# Fitting a nanobody to an acidic patch on an ADF family protein

The site posed a mixed chemical problem: acidic side chains, which are costly to strip of water, lay beside small nonpolar groups and exposed backbone. A binder had to accommodate all of these across strand, loop and helix. The target was an actin-binding ADF family protein from Streptomyces, and the binder was a 114-residue nanobody.

Target sequence: MSSSASIHEGVPEAGRGIKTEHAYRFVTFKFTDDLEQIVVEEKGEREVTYDAFVAALPQDQVRFALYDFETTTADDRSIAKIVLIAWTPDSAPLKEKMLLASSREALKDALGIAGSIEIQATHTHEIGRKAIEDQVLDSSRD

Starting nanobody: QVQLVESGGGLVQVGGSLRLSCVVSGSISSFYLMGWYRQAPGKRREMVADIGTGGTTNYAGSVKGRFTISRDNAKKTSYLQMNNVKPEDTGVYYCRLNYRRDYWGQGTQVTVSS

Predicted starting complex, target first:
Amino acid sequence: MSSSASIHEGVPEAGRGIKTEHAYRFVTFKFTDDLEQIVVEEKGEREVTYDAFVAALPQDQVRFALYDFETTTADDRSIAKIVLIAWTPDSAPLKEKMLLASSREALKDALGIAGSIEIQATHTHEIGRKAIEDQVLDSSRD
Amino acid sequence: QVQLVESGGGLVQVGGSLRLSCVVSGSISSFYLMGWYRQAPGKRREMVADIGTGGTTNYAGSVKGRFTISRDNAKKTSYLQMNNVKPEDTGVYYCRLNYRRDYWGQGTQVTVSS
């Protein structure tokens, strides 16, 4: 297990779109059918709810997703953090789950997101809005 | 601008079947969650089923195996197929749409008679 998928040249552009330009609420990434590359799949509008984003994740395939998570601290300060979600549902092929794990660092490097909040999930209840919000709030304290 | 129109409610015999429909009018995102909730007299509104654009479905335990939620993306329509209905299924059924906030229909009455 030494190979990882290569990163399509559109991936860093989508990363800048969400991180720097704030053009999207989320971006999803998938493998090409031959499993050789990670490509951009979807770019979600800013007004899409977190629940609608989670509901869009496929039940039988792996994905990476970046989500621009906004919330308010207890003292009424607005904060936003980029969250990386590694979506590995139980019904997805084992080969794809392994490739997603081996490709994670290459994706993070291409997106420039070292130090971002990272979550792996196999079921949607593991990435409920409150769970992510708690991690975002915790990371903003120092 | 965004409106939800339920249809298909009515009177149904115990053990029978009924199909509810909910059509979304107006422009919405390609990413959304649709569901069905119900409320019996004197009780709280409860989730019955929902379905996301990724295809994942969820059901209340009381309806699992008897009800099926589905959707037609081209028509922006959700369906609730109610089979083997019981008296406790009686209530007003509401369509829910979530994509930038919750939108609710006005409800359609389902009455199960013996």
């Amino acid at each position: 297990m030494s190979s990882s998928a290569s990163i399509h040249e559109g991936v860093p552009e989508a990363g800048r779109g969400i991180k720097t330009e704030h053009a999207y609420r989320f971006v999803t990434f998938k493998f090409t059918d031959d499993l050789e590359q990670i490509v951009v799949e979807e770019k979600g509008e800013r007004e899409v709810t977190y629940d609608a984003f989670v509901a869009a994740l496929p039940q039988d395939q792996v994905r990476f997703a970046l989500y621009d998570f906004e919330t308010t601290t207890a003292d009424d300060r607005s904060i936003a953090k980029i969250v990386l979600i590694a979506w590995t549902p139980d019904s997805a092929p084992l080969k794809e789950k392994m490739l997603l794990a081996s490709s994670r660092e290459a994706l993070k490097d291409a997106l420039g997101i070292a130090g971002s909040i990272e979550i792996q999930a196999t079921h949607t209840h593991e990435i409920g809005r409150k769970a992510i919000e708690d991690q975002v709030l915790d990371s903003s304290r120092d | 601008q965004v409106q939800l129109v339920e249809s298909g409610g009515g009177l149904v015999q115990v053990g029978g079947s009924l199909r509810l429909s909910c059509v979304v009018s107006g422009s919405i995102s390609s990413f959304y969650l649709m569901g069905w909730y119900r409320q019996a007299p004197g009780k709280r509104r409860e989730m019955v089923a929902d379905i996301g654009t990724g295809g994942t479905t969820n059901y209340a335990g009381s309806v699992k195996g008897r009800f099926t939620i589905s959707r037609d993306n081209a028509k922006k329509t959700s369906y609730l197929q109610m089979n083997n209905v019981k008296p406790e299924d009686t209530g007003v059924y509401y369509c829910r749409l979530n994509y930038r906030r919750d939108y609710w229909g006005q409800g359609t009455q389902v009455t199960v008679s013996s």

All structures and binding changes described here were computed predictions, not experimental observations. Residues are numbered sequentially along each chain, not by an antibody scheme.

At the start, all three binding loops (CDRs) were engaged. In CDR1, Ser29 hydrogen-bonded to target Glu45, and Phe31 rested against target Phe26, Glu42, Gly44 and Val48. Target Ala55 met binder Leu33 and formed backbone hydrogen bonds with Thr53 and Gly54 of CDR2. In CDR3, Asn98 and the Tyr99 backbone hydrogen-bonded to target Thr49, while Arg100 lay against target Glu47.

## Variant 1: p.Tyr99Phe + p.Arg100Asn

Predicted binding was stronger with p.Tyr99Phe + p.Arg100Asn than for the starting nanobody. Binder Phe99 kept the backbone pairing with target Thr49 and added a backbone hydrogen bond to it. Binder Asn100 lay against target Glu47, as arginine had. Removing a hydroxyl and a charge may have made the loop cheaper to bury, though neither mutation was tested alone. This became the current lead.

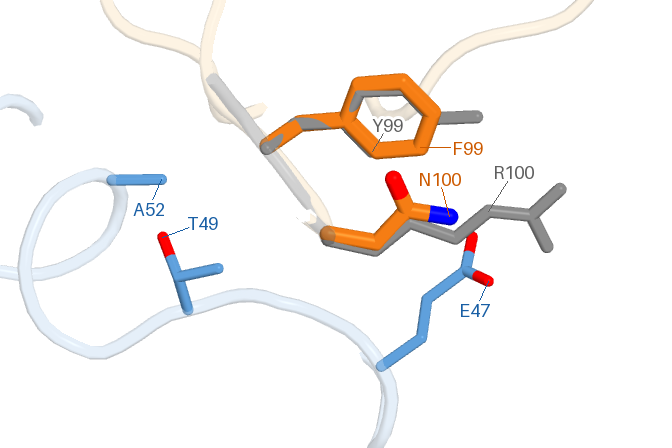
Close-up of p.Tyr99Phe + p.Arg100Asn, with old side chains gray, new ones orange, and target Glu47, Thr49 and Ala52 blue. The close-ups each come from a single predicted structure, whose polar contacts are dashed; the text counts only contacts that most of the models share.

## Variant 2: p.Phe99Thr + p.Asn100Arg

With p.Phe99Thr + p.Asn100Arg, computed binding went down, and the current lead stayed. Contacts with target Thr49 and Glu47 were unchanged, so they did not explain the decline.

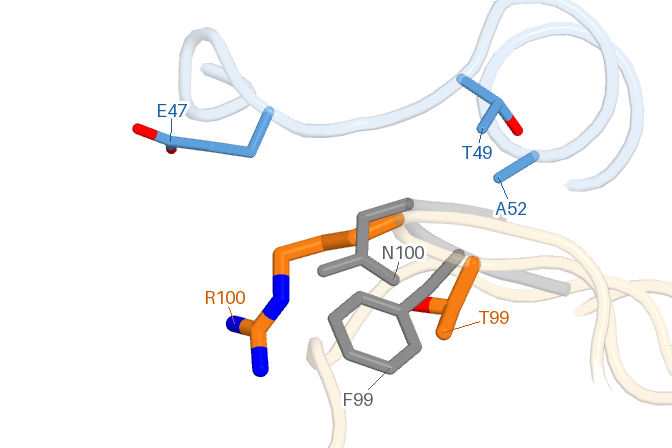
The mutations p.Phe99Thr + p.Asn100Arg beside target Glu47, Thr49 and Ala52.

## Variant 3: p.Ser30Asn + p.Thr57Leu

The pair p.Ser30Asn + p.Thr57Leu increased predicted affinity. Ser30 in CDR1 had grazed target Glu45, and Thr57 in CDR2 had grazed target Gln59. Neither replacement touched the target consistently, leaving the gain unexplained. This variant became the current lead, carrying Phe99 and Asn100 forward too.

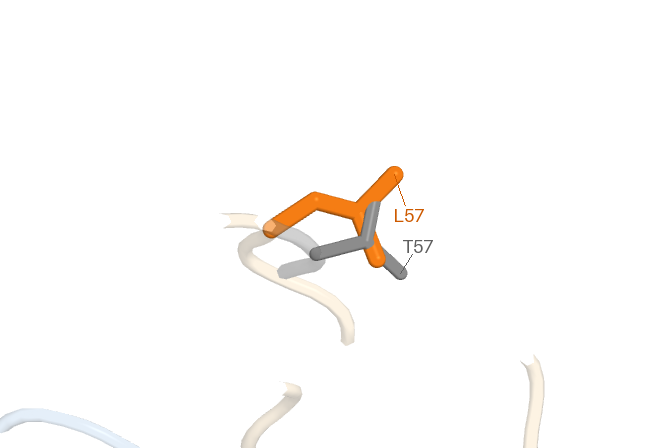
The mutation p.Thr57Leu, with no target residue near enough to draw.

## Variant 4: p.Asn98Thr + p.Phe99Tyr

Computed binding went down sharply from the current lead with p.Asn98Thr + p.Phe99Tyr. Binder Asn98 had hydrogen-bonded to and leaned on target Thr49, whereas Thr98 only brushed target Ala52, perhaps lacking the amide's reach. Binder Tyr99 retained the backbone pairing. Elsewhere, binder Thr53 gained contact with target Ala56, but binder Thr56 lost a hydrogen bond to the backbone of target Leu57.

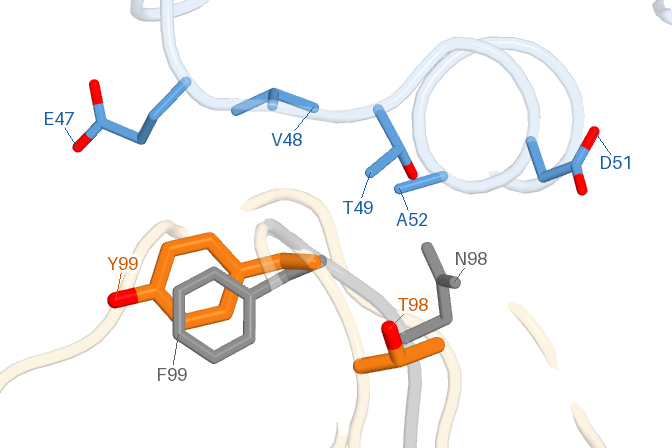
View of p.Asn98Thr + p.Phe99Tyr with target Glu47, Val48, Thr49, Asp51 and Ala52.

## Variant 5: p.Phe99Lys + p.Asn100Ile

For p.Phe99Lys + p.Asn100Ile, predicted binding was much weaker. A charged chain replaced the ring near target Thr49, and a hydrocarbon replaced the amide beside target Glu47. The nanobody could not be placed reliably, so its new contacts were unknown.

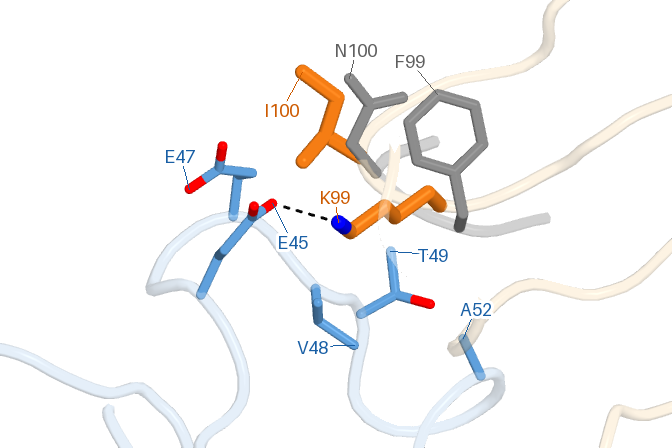
Target Glu45, Glu47 and Thr49 around p.Phe99Lys + p.Asn100Ile.

## Variant 6: p.Thr56Tyr + p.Phe99Gly

Predicted affinity decreased greatly with p.Thr56Tyr + p.Phe99Gly. Binder Tyr56 lay against target Ala55 and Thr124, giving up threonine's hydrogen bond to target Leu57. Binder Gly99 still paired with target Thr49, but binder Ser29 lost its bond to target Glu45. The added packing may not have repaid the lost bonds and a more flexible CDR3.

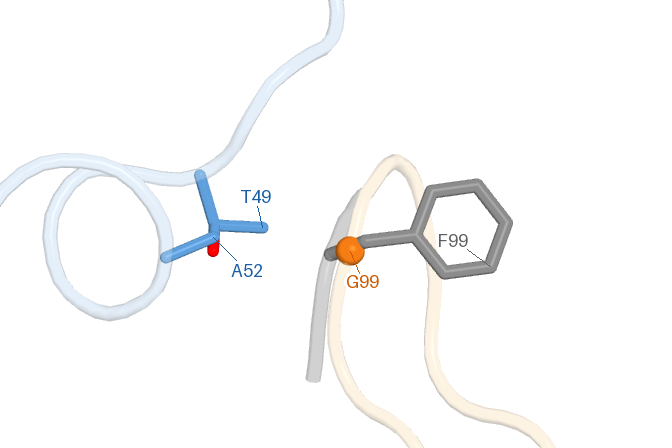
The mutation p.Phe99Gly beside target Thr49 and Ala52.

## Variant 7: p.Ser29Val + p.Thr56Pro

Introducing p.Ser29Val + p.Thr56Pro weakened predicted binding. Binder Val29 pressed against target Glu45 and Glu47 without serine's hydrogen bond, while binder Pro56 lost the bond to target Leu57 and only skimmed target Gln59. Binder Thr53 and Leu57 gained packing against target Ala56 and Ala55, respectively, which apparently did not compensate for the missing hydroxyls.

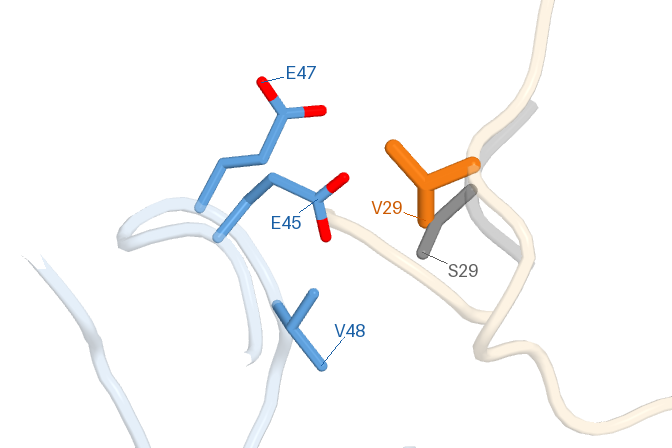
View of p.Ser29Val with target Glu45, Glu47 and Val48.

## Variant 8: p.Tyr32Trp + p.Gly52Ile

After p.Tyr32Trp + p.Gly52Ile, computed binding went far down. Both original binder residues had lightly touched target Ala55, with Tyr32 also reaching target Ala52. Larger side chains might have crowded this helix, but no dependable complex emerged to confirm that.

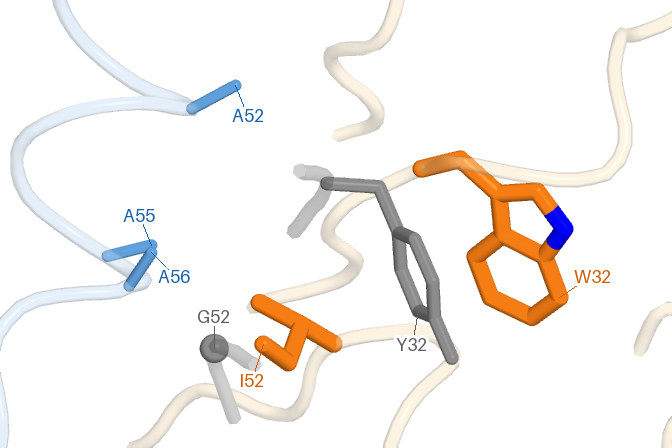
The mutations p.Tyr32Trp + p.Gly52Ile near target Ala52, Ala55 and Ala56.

## Variant 9: p.Ser29Asn + p.Phe99Gly

The combination p.Ser29Asn + p.Phe99Gly gave much weaker predicted binding. It altered the binder residues that had hydrogen-bonded to target Glu45 and Thr49. Both replacements could in principle form such bonds, but the modelled arrangement was too uncertain to tell.

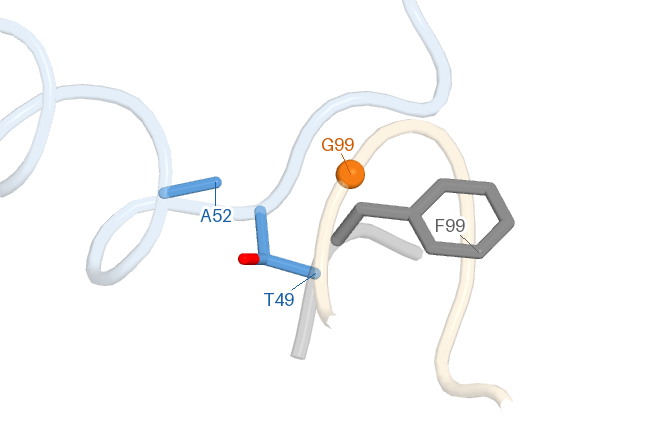
Target Thr49 and Ala52 alongside p.Phe99Gly.

## Variant 10: p.Asn98Glu + p.Phe99Gly

A large decrease in predicted affinity followed p.Asn98Glu + p.Phe99Gly. The neutral amide that had bonded to target Thr49 became a longer, negative side chain. Repulsion from target Asp51 and a loosened loop were both plausible, although there was no trustworthy structure to check.

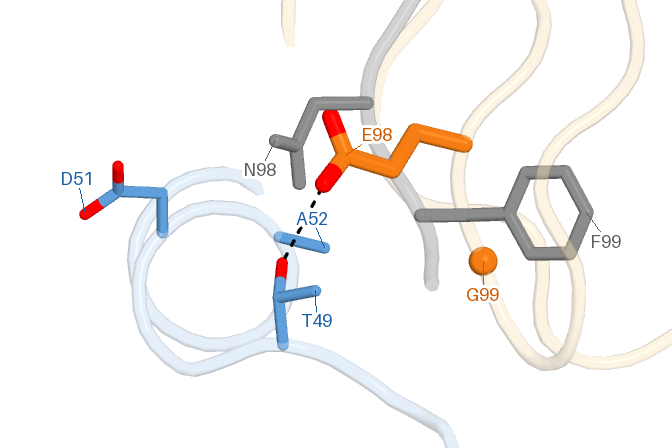
View of p.Asn98Glu + p.Phe99Gly with target Thr49, Asp51 and Ala52.

## Variant 11: p.Phe31Tyr + p.Gly52Glu

Computed binding went down steeply with p.Phe31Tyr + p.Gly52Glu. The ring that had nestled against target Phe26 and Val48 acquired a hydroxyl, and a carboxylate arrived at a position facing target Ala55. Either polar group could have been costly to bury, but the nanobody's position was unresolved.

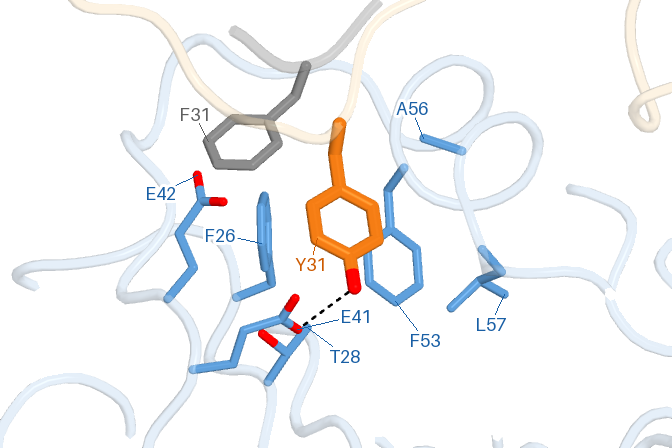
The mutation p.Phe31Tyr among target residues including Phe26, Glu42 and Phe53.

## Variant 12: p.Phe99Ser + p.Asn100Arg

With p.Phe99Ser + p.Asn100Arg, predicted binding became far weaker. Binder Arg100 kept the contact with target Glu47 and gained a salt bridge to target Glu45, while binder Ser99 still paired with target Thr49. Binder Phe31, however, lost contact with target Gly44. Surface salt bridges compete with water, so this one may have offered little against that shift and the missing ring.

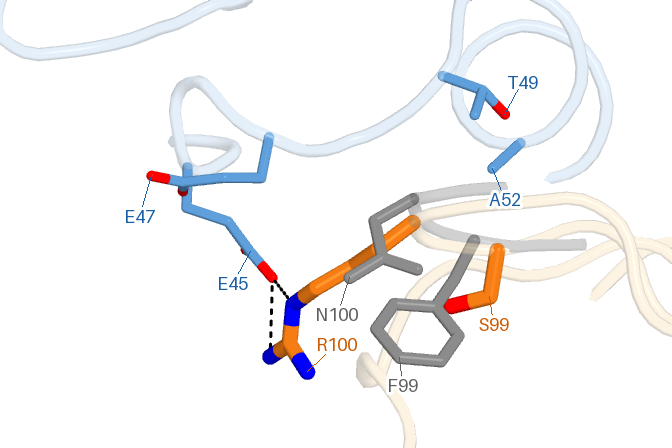
Target Glu45, Glu47, Thr49 and Ala52 around p.Phe99Ser + p.Asn100Arg.

## Variant 13: p.Tyr32Leu + p.Phe99Leu

The mutations p.Tyr32Leu + p.Phe99Leu greatly decreased predicted affinity. Binder Leu32 lost tyrosine's light contacts, and binder Leu99 only grazed target Glu47, Val48 and Thr49, without backbone pairing. Binder Leu33 moved from target Ala55 to target Asp51 and Ala52, and binder Thr56 lost its hydrogen bond. Together, these changes suggested that the interface had slipped.

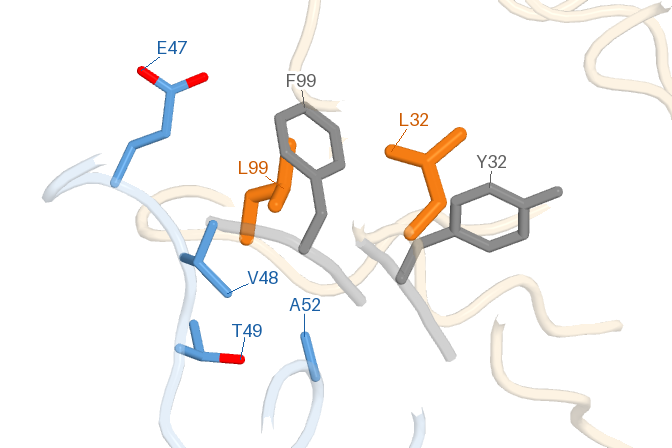
View of p.Tyr32Leu + p.Phe99Leu with target Glu47, Val48, Thr49 and Ala52.

## Variant 14: p.Asn58Thr + p.Phe99Lys

Predicted binding was much weaker for p.Asn58Thr + p.Phe99Lys. Binder Asn58 had only brushed target Thr124, whereas binder Phe99 had paired with target Thr49. As in variant 5, no reliable complex resulted, casting suspicion on the shared lysine without isolating it.

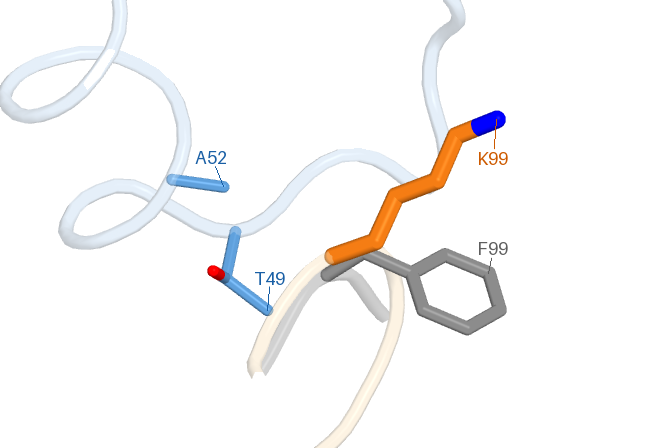
The mutation p.Phe99Lys beside target Thr49 and Ala52.

## Variant 15: p.Tyr32Ile + p.Gly55Val

Combining p.Tyr32Ile + p.Gly55Val sent computed binding far down. Binder Tyr32 had skimmed the target helix, and binder Gly55 had skimmed target Ala55 and Gln59. Valine disfavors some turns that glycine permits, so CDR2 may have been distorted, though the new contacts could not be established.

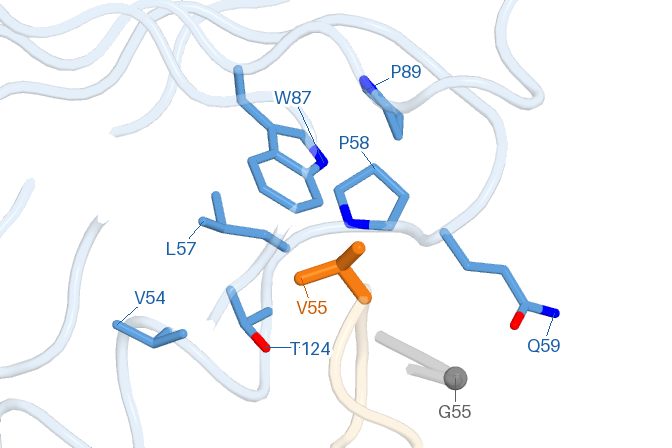
The mutation p.Gly55Val, laid onto the earlier design's pose, near target Val54, Pro58, Gln59 and Thr124.

## Variant 16: p.Phe31Asn + p.Phe99Leu

Predicted affinity decreased sharply with p.Phe31Asn + p.Phe99Leu. A small amide probably could not cover target Phe26 and Val48 as binder Phe31 had, and binder Leu99 had already accompanied lost pairing with target Thr49. With the binding geometry uncertain, both explanations remained tentative.

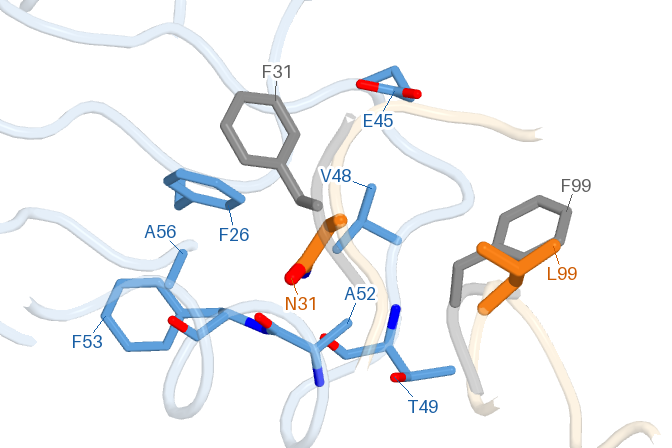
The mutations p.Phe31Asn + p.Phe99Leu, laid onto the earlier design's pose, near target Phe26, Val48 and Thr49.

## Variant 17: p.Gly54His + p.Phe99Glu

For p.Gly54His + p.Phe99Glu, computed binding went down by a wide margin. Binder Gly54 had made backbone hydrogen bonds with target Ala55 and Gln59. Histidine might have obstructed that close approach, while glutamate brought negative charge toward an acidic surface. No convincing placement was found.

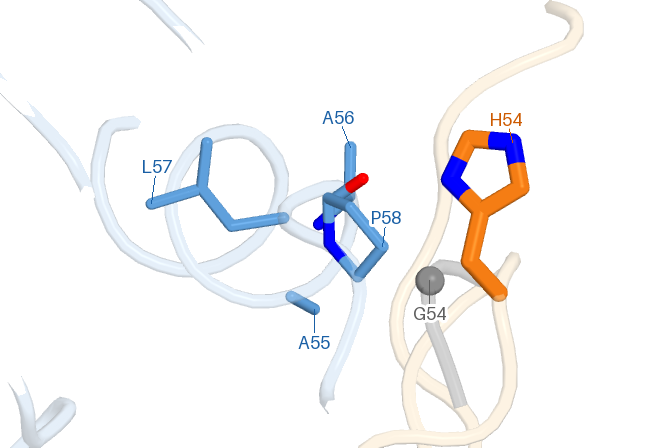
View of p.Gly54His with target Ala55, Ala56, Leu57 and Pro58.

## Variant 18: p.Asn98Asp + p.Asn100Leu

The pair p.Asn98Asp + p.Asn100Leu left predicted binding far weaker. Aspartate removed a hydrogen-bond donor beside target Thr49 and added charge near target Asp51, while leucine offered target Glu47 no polar partner. Either could have mattered, but the complex was too poorly defined to say.

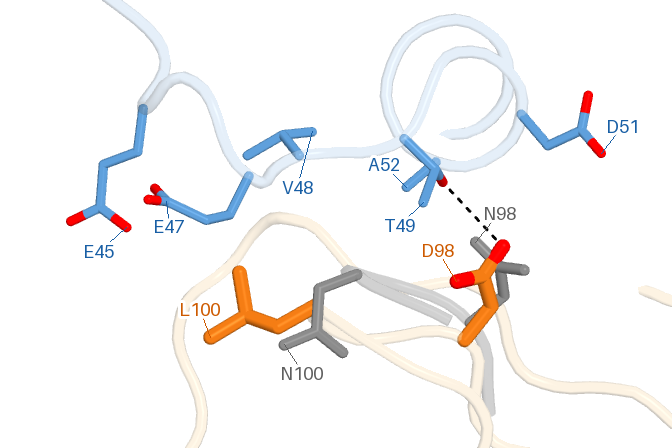
Target Glu47, Thr49 and Asp51 around p.Asn98Asp + p.Asn100Leu.

## The final design: p.Ser30Asn + p.Thr57Leu + p.Tyr99Phe + p.Arg100Asn

Variant 3 was the best overall, with much stronger predicted binding than the starting nanobody and a confidently modelled interface.

Final sequence: QVQLVESGGGLVQVGGSLRLSCVVSGSISNFYLMGWYRQAPGKRREMVADIGTGGTLNYAGSVKGRFTISRDNAKKTSYLQMNNVKPEDTGVYYCRLNFNRDYWGQGTQVTVSS

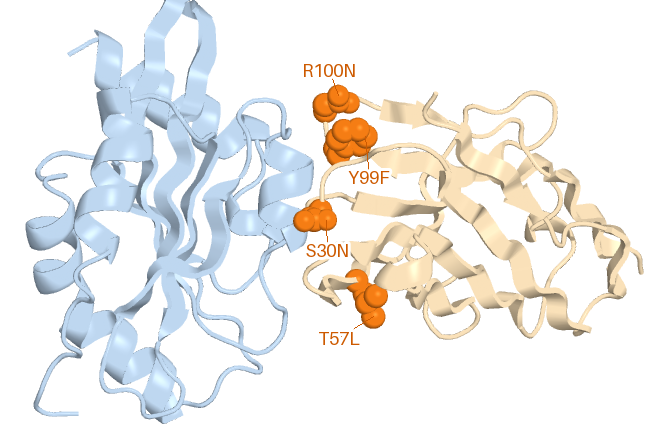
The whole final complex, with the target pale blue, the binder pale orange, and side chains that differ from the start as orange spheres.

## What the predictions favored

In CDR1, the favored interface placed the nonpolar ring of Phe31 against target Phe26 and Val48, Leu33 against target Ala55, and the small, polar Ser29 beside target Glu45. In CDR2, the Thr53 and Gly54 backbones bonded to target Ala55, Gly54 also reached target Gln59, and Thr56 bonded to the backbone of target Leu57.

In CDR3, Arg96 formed a salt bridge with target Asp51, although it was never varied. The predictions favored neutral amides at binder positions 98 and 100, facing target Thr49 and Glu47, with phenylalanine between them pairing its backbone with target Thr49. Binder Asn30 and Leu57 helped as a pair, without steady contacts.

Because mutations always came in pairs, preferences at single positions remained inferences. The predictions argued against enlarging the CDR2 glycines, replacing binder Phe31, Tyr32 or Phe99, adding acids to CDR3, or trading hydrogen-bonding hydroxyls for packing. Even on this acidic site, no variant that added a positive charge increased predicted affinity.